How do you grip a surface where greasy side chains sit right beside positive charges? That is the problem posed by this site on a DUF493 domain-containing protein from Bacteroidota, where phenylalanines and leucines mingle with lysines across helices, strands and loops. Our binder is a nanobody. Every structure and change in binding described here is computed rather than measured.

The target: MNAKFDLSSFREKLDAHSSFPTLYMFKFIVPKGKENQLASLLPNNEMKLKASSKGTYISATIQVMMPSSDAIIDVYLRASKIDGVIAL

The starting nanobody: EVQLVESGGGLVQPGRSLTLSCAASGFTVSNMIMGWYRQAPGKQRELVAAIHQGVTDSADSVKGRFTISRDNAKNSIYLQMNSLRPEDTALYYCARGYWRSFTLSPDVWGQGTQVTVSS

The two are predicted to dock like this:
Amino acid sequence: MNAKFDLSSFREKLDAHSSFPTLYMFKFIVPKGKENQLASLLPNNEMKLKASSKGTYISATIQVMMPSSDAIIDVYLRASKIDGVIAL
Amino acid sequence: EVQLVESGGGLVQPGRSLTLSCAASGFTVSNMIMGWYRQAPGKQRELVAAIHQGVTDSADSVKGRFTISRDNAKNSIYLQMNSLRPEDTALYYCARGYWRSFTLSPDVWGQGTQVTVSS
């Protein structure tokens, strides 16, 4: 839709804005049954899961101490390979 | 129900300022990518400014003049528009979005608020 404020520009602004390491909140929406694939991206971190009203999607929230803006973007890149994932 | 409601538009003279507001319901704005878009007659809707996790950016055409901000207590976002020009005349929309293919993809839109900059 709009290439401005893409992940590349977000990375640059995040790097200028934050002092690392920083606590970062990831939020994803995944189809039911995909939450284990998502969990493997951030092993040893607690995911807070909430099912949609119809139960077809799961909202996952993970707060993680992240060492750099590059590490944050890498999580988004790896998550994008999970079919049906929406990153927030 | 997820809703976005814009307000604050109007007729203003060039060089003046205006603040747009967008109240959100059905979700928490601080957890989402939020943006202001505008659409001038005969043109495509374009991103003006965005905010995510406290990080902001704005389109080159409004950089230095327009600032997006967020008030978590009111579950609202704002657009401060300074040094307005006739070419800023447009219908301004509040939007919620997410990352799709590494780009911001809006999924919820407000109804829009008209800003007209004219002598």

Numbering runs sequentially along each chain, not by an antibody scheme, and residues belong to the binder unless marked as the target's. Each trial mutates the parent, the best design so far.

## Trial 1

D57G, S58A and L104K give what is likely a far poorer binder than the parent. D57 forms a salt bridge with target K13, and both D57 and L104 lean on target F5. The variant cannot be placed reliably, so we can only infer that it misses these contacts.

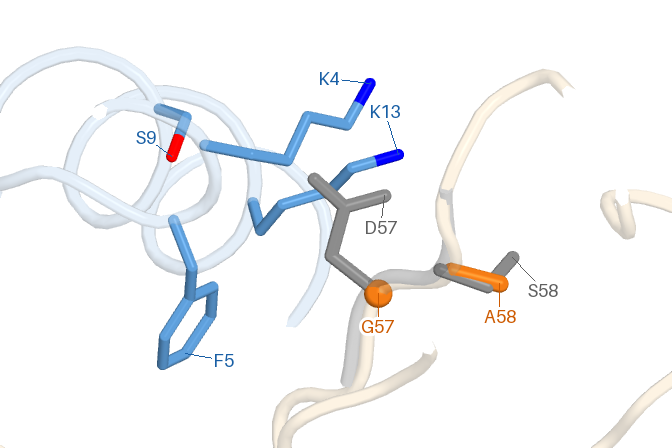
D57G and S58A laid onto the parent's pose near target F5 and K13, with old side chains gray, new ones orange and target residues blue. These views use one predicted model apiece and draw its polar contacts as dashes; a bond that most other predictions lack is treated as absent in the text.

## Trial 2

All told, the Q53D, D57S, S58T and Y98G variant is predicted to bind far more weakly. Its pose is uncertain, but serine cannot keep the salt bridge to target K13, and glycine has no side chain to cover target I86.

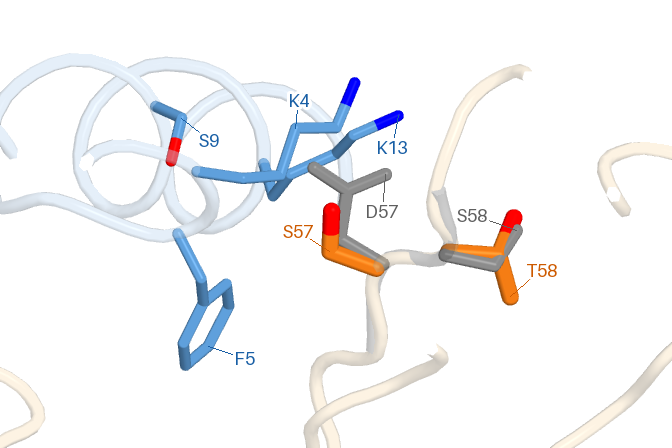
D57S and S58T overlaid on the parent's pose, near target F5 and K13.

## Trial 3

Owing to A50I, V55R, S58E and F102S, the modelled complex weakens sharply, with no dependable pose. A50 meets target F5, while V55 nestles against target F10, K13, L14 and H17. Isoleucine may crowd the first spot, and arginine may be repelled by the lysine at the second.

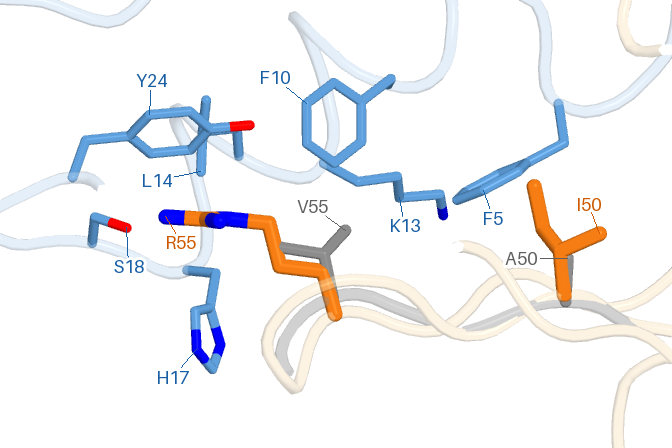
V55R and A50I on the parent's pose, with target F5, F10, K13 and L14.

## Trial 4

Introduced together, I33V, Q53G and F102G are predicted to impair binding severely. All three trim side chains that touch the target: I33 at target F5 and L88, Q53 at target Y24, and F102 around target L7. Without a trustworthy pose, we cannot say which loss matters.

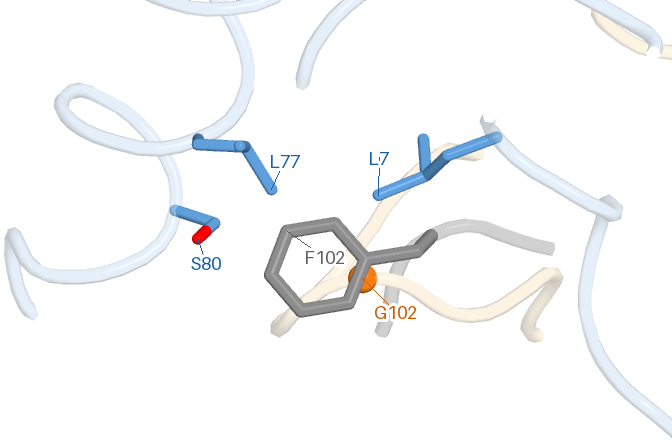
F102G beside target L7, L77 and S80.

## Trial 5

Carrying H52L, Q53D, D57S and W99F, the modelled complex appears far less stable than the parent's. H52 hydrogen-bonds to the backbone of target L88, which leucine's side chain cannot do. W99 spans target F5, L7, F10 and Y76, and a smaller ring may underfill that space, though the new geometry is uncertain.

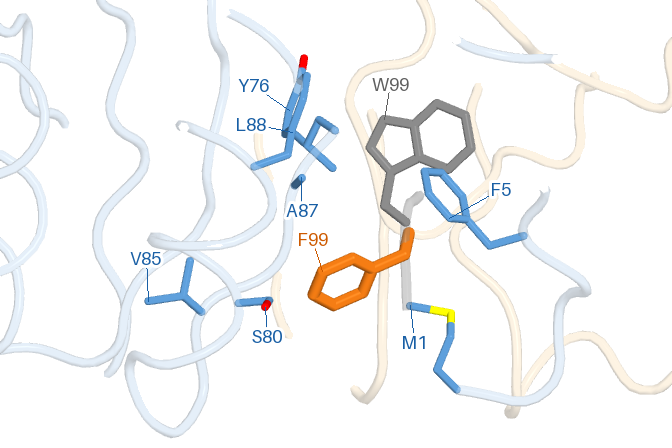
W99F among target F5, Y76, A87 and L88.

## Trial 6

If we made V55N, D57S, G97A and W99V, predicted binding would be badly compromised. No clear pose emerges. Plausibly, valine leaves much of the tryptophan's space empty, while asparagine puts a polar amide against hydrophobic target F10 and L14.

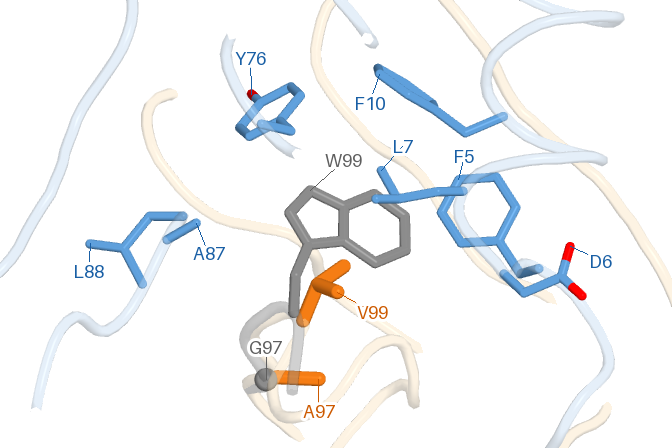
W99V and G97A on the parent's pose, with target F5, F10, Y76 and L88.

## Trial 7

V55I, W99V and T103H make a binder expected to be far poorer than the parent. Position 55 stays hydrophobic, and T103 only grazes target D6. Suspicion therefore falls on losing the tryptophan's broad packing, although we have no reliable pose to check.

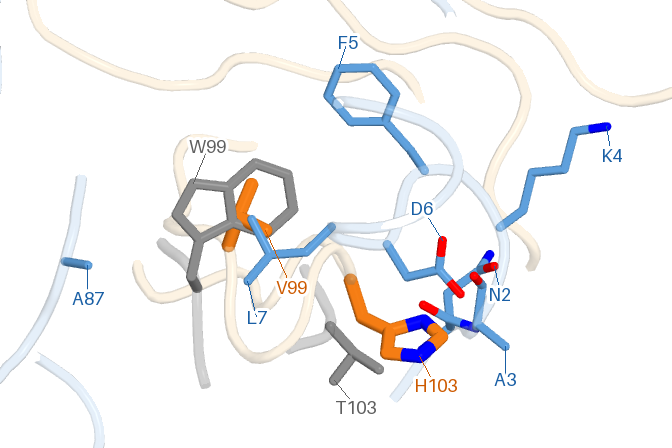
W99V and T103H overlaid on the parent's pose, near target F5, D6 and L7.

## Trial 8

Overall, the H52L, Q53R and T103H variant is computed to bind far more weakly, and its placement is unclear. The histidine's hydrogen bond is forfeited again. Arginine may also fit poorly where Q53 rests on target Y24 and bonds to the backbone of target M25.

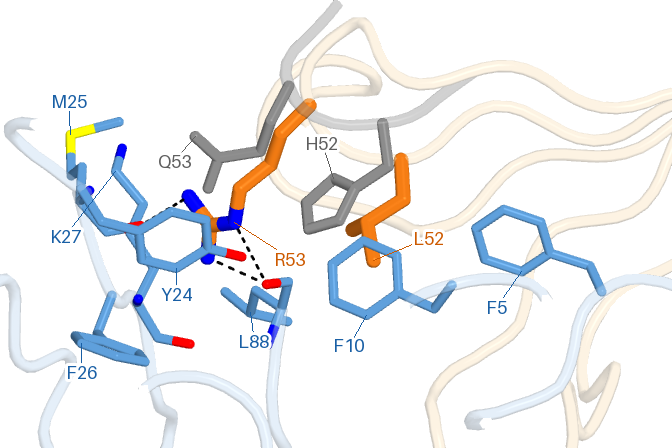
Q53R and H52L with target Y24, M25, K27 and L88.

## Trial 9

With A50W, Q53F and F102N, the predicted complex weakens greatly. The new contacts are unresolved, but tryptophan may be too bulky against target F5, and a phenyl ring cannot hydrogen-bond to target M25.

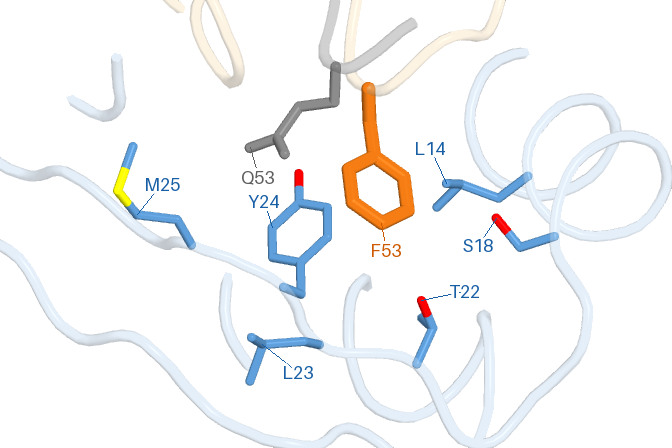
Q53F near target L14, Y24 and M25.

## Trial 10

In this binder, D57Y, A59E and P106S are expected to impair binding heavily, leaving no settled pose. Of the original residues, only D57 touches the target steadily, so losing its charge beside target K13 is the simplest explanation.

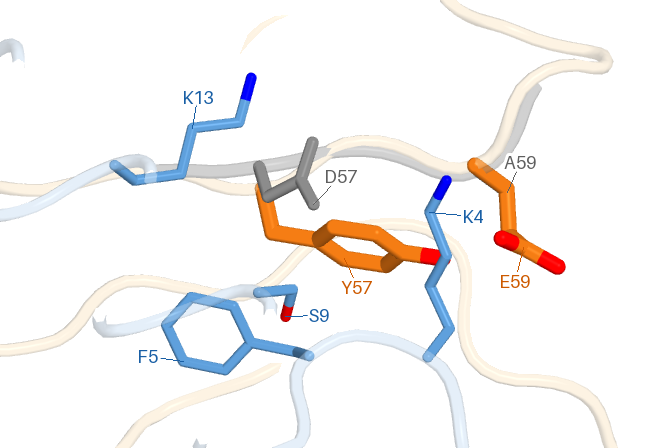
D57Y and A59E on the parent's pose, near target K4, F5 and K13.

## Trial 11

Carrying N31Q, Q53F, G54Q and W99I, the computed complex looks far less stable. We cannot trust its geometry, but it gives up both the amide facing target M25 and the large ring reaching target F10 and Y76. Either could be costly.

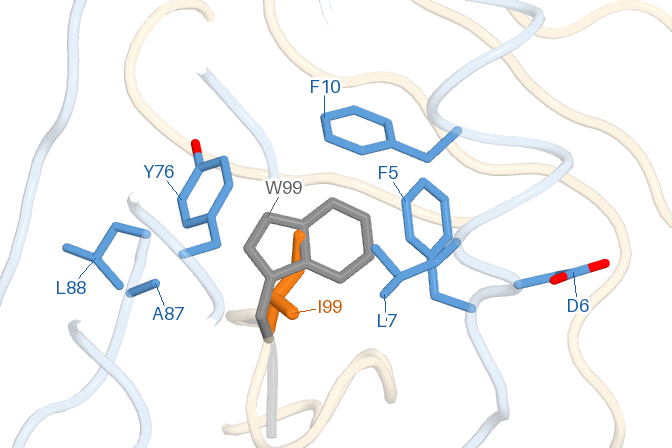
W99I among target F5, L7, F10 and Y76.

## Trial 12

If A50W, A59Q and T103R were made, we would expect binding to be compromised, though less drastically than in the preceding trials. Positions 59 and 103 have little or no contact in the parent. Crowding between W50 and target F5 is a reasonable guess, with the pose in doubt.

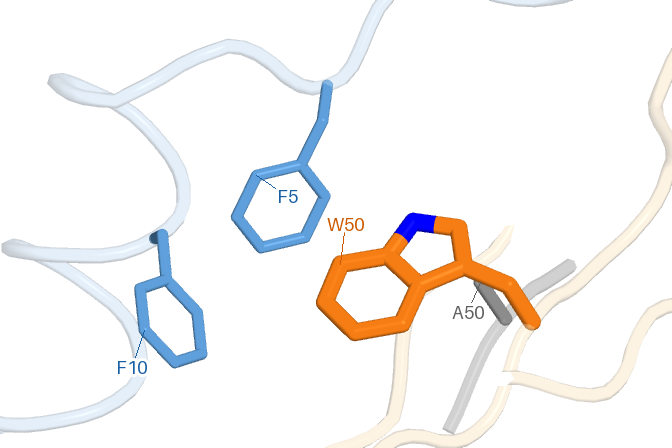
A50W beside target F5 and F10.

## Trial 13

Q53G, V55I, S58Y and T103L yield a far poorer predicted binder, with no well-defined pose. Glycine removes the side chain that reaches target Y24 and M25, and may also loosen CDR2, the second binding loop.

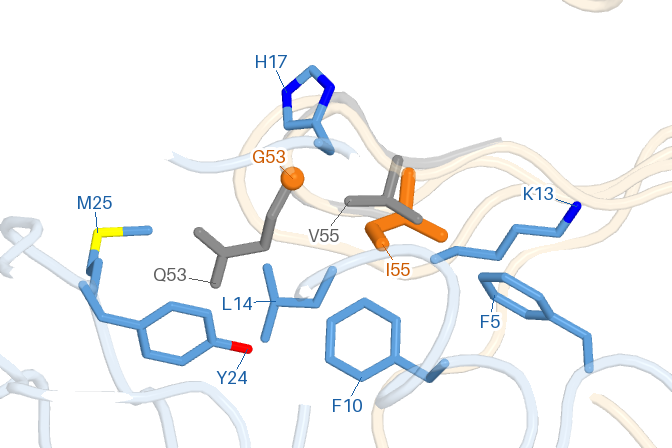
V55I and Q53G on the parent's pose, with target F10, L14, Y24 and M25.

## Trial 14

Taken as a whole, the N31L, I33Y, H52Y and Q53V variant is predicted to bind far more weakly. I33 and H52 both press on target F5, where two tyrosines may not fit, and valine lacks the amide of Q53. The resulting arrangement is uncertain.

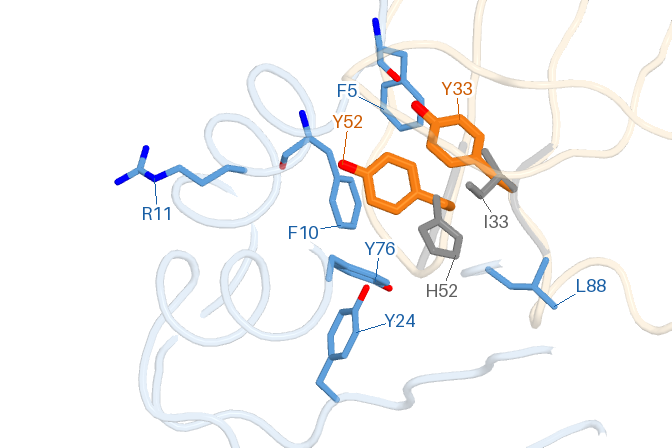
H52Y and I33Y laid onto the parent's pose, near target F5, F10 and L88.

## Trial 15

Owing to N31D, H52F, V55I and F102P, the modelled complex weakens greatly and cannot be positioned with confidence. Phenylalanine keeps a ring at 52 but cannot hydrogen-bond to target L88, suggesting that a ring alone is not enough there.

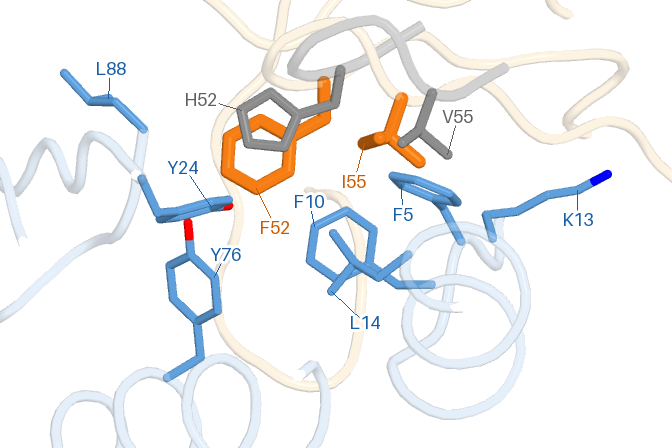
H52F and V55I with target F5, F10, L14 and L88.

## Trial 16

Introduced together, N31D, G97A and S101G are predicted to improve binding. N31 merely brushes target K27, whereas D31 forms a salt bridge with it, a plausible source of the gain, though not one tested alone. A97 still skims target L88, G101 now lightly touches target L7 and S80, and F102 loses its packing on target S80. This variant replaces the starting design as the parent.

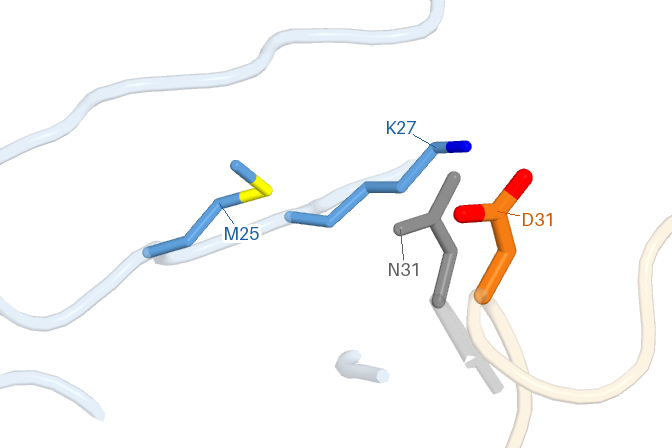
N31D beside target M25 and K27.

## Trial 17

Carrying I51E, V55T and S58E, the modelled complex appears far less stable, so the parent stays. There is no firm pose to read. Threonine brings a hydroxyl to the hydrophobic contact with target F10 and L14. I51 hardly reaches the target, so a charge there might instead disturb the nanobody's own packing.

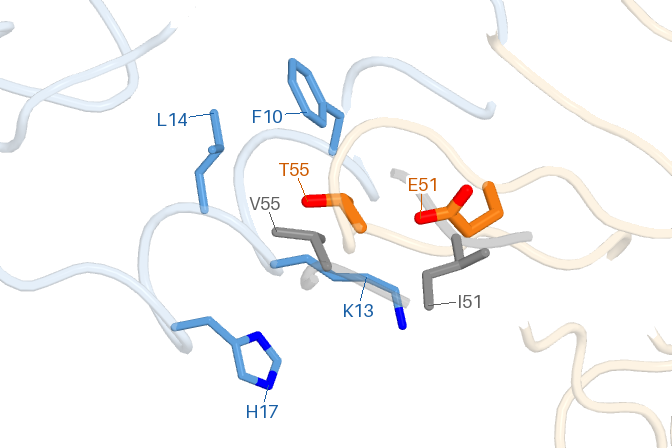
V55T and I51E with target F10, K13, L14 and H17.

## Trial 18

If we made M32Y, V55I and F102P, predicted binding would improve, and all three carry forward. Y32 takes over the contact with target L88, while H52 loses its packing there. I55 holds target F10, K13 and L14 but lets go of target H17. P102 keeps the backbone hydrogen bond to target L7 and gives up target L77.

These contacts do not explain the gain, though proline may stiffen CDR3 usefully. Notice that V55I and F102P also appear in trial 15, as does N31D, which makes H52F the main suspect there.

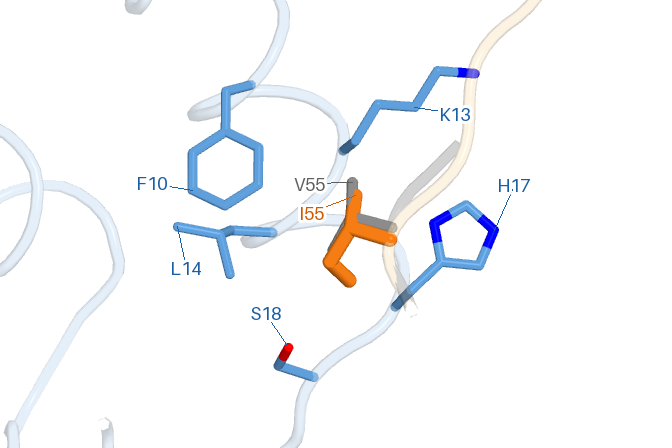
V55I against target F10, K13, L14 and H17.

## Trial 19

I55V, S58Y, A97G and Y98L give a binder predicted to be better than the parent, and we keep all four. V55 meets the same residues as I55, L98 replaces tyrosine against target I86, Y58 just reaches target A3, and position 97 has no steady contact either way. W99 gains packing on target D6 but loses a hydrogen bond to the backbone of target F5. No single contact clearly accounts for the result.

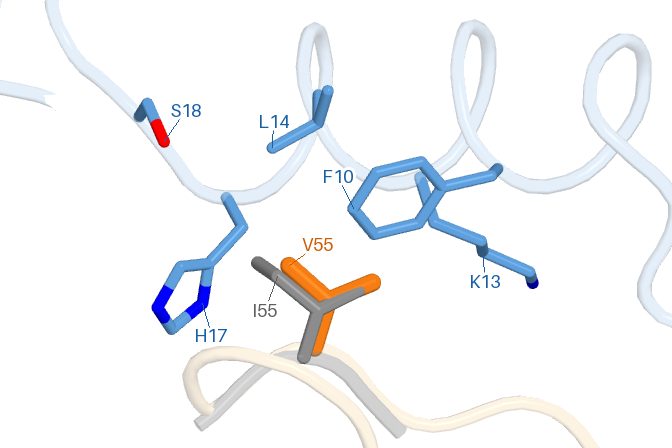
I55V against target F10, K13, L14 and H17.

## What this target wants

The best design comes from trial 19 and is predicted to bind far better than the start. With positions 55 and 97 restored, it carries N31D, M32Y, S58Y, Y98L, S101G and F102P.

Its sequence: EVQLVESGGGLVQPGRSLTLSCAASGFTVSDYIMGWYRQAPGKQRELVAAIHQGVTDYADSVKGRFTISRDNAKNSIYLQMNSLRPEDTALYYCARGLWRGPTLSPDVWGQGTQVTVSS

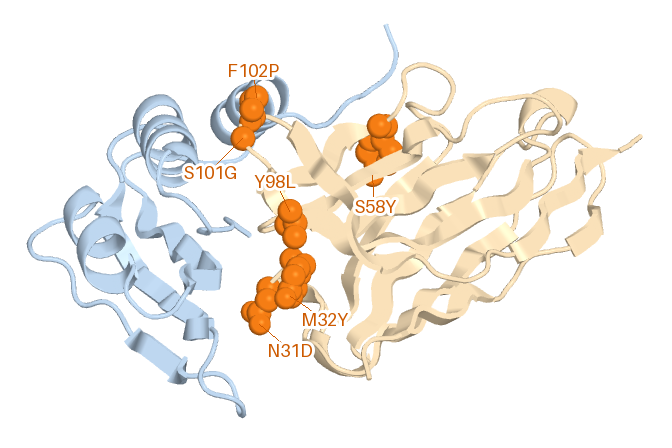
The final complex, with the target pale blue, the binder pale orange and side chains that differ from the start as orange spheres.

Because the mutations come in groups, our lessons about single positions are inferences. The predictions favor a hydrophobic center around target F5 and F10: tryptophan at 99, small alanine at 50, aliphatic I33 and L104, and valine or isoleucine at 55. Around it, they favor H52 and Q53 for hydrogen bonds to the target's backbone, and aspartates at 31 and 57 to pair with target K27 and K13.

The edges offer more freedom. Tyrosine at 32 and leucine at 98 cover target L88 and I86, and proline at 102 keeps its backbone bond without an aromatic ring. The predictions argue against shrinking W99, crowding positions 33 and 50, making 55 polar, or removing the hydrogen-bonding groups at 52 and 53 or the negative charge at 57.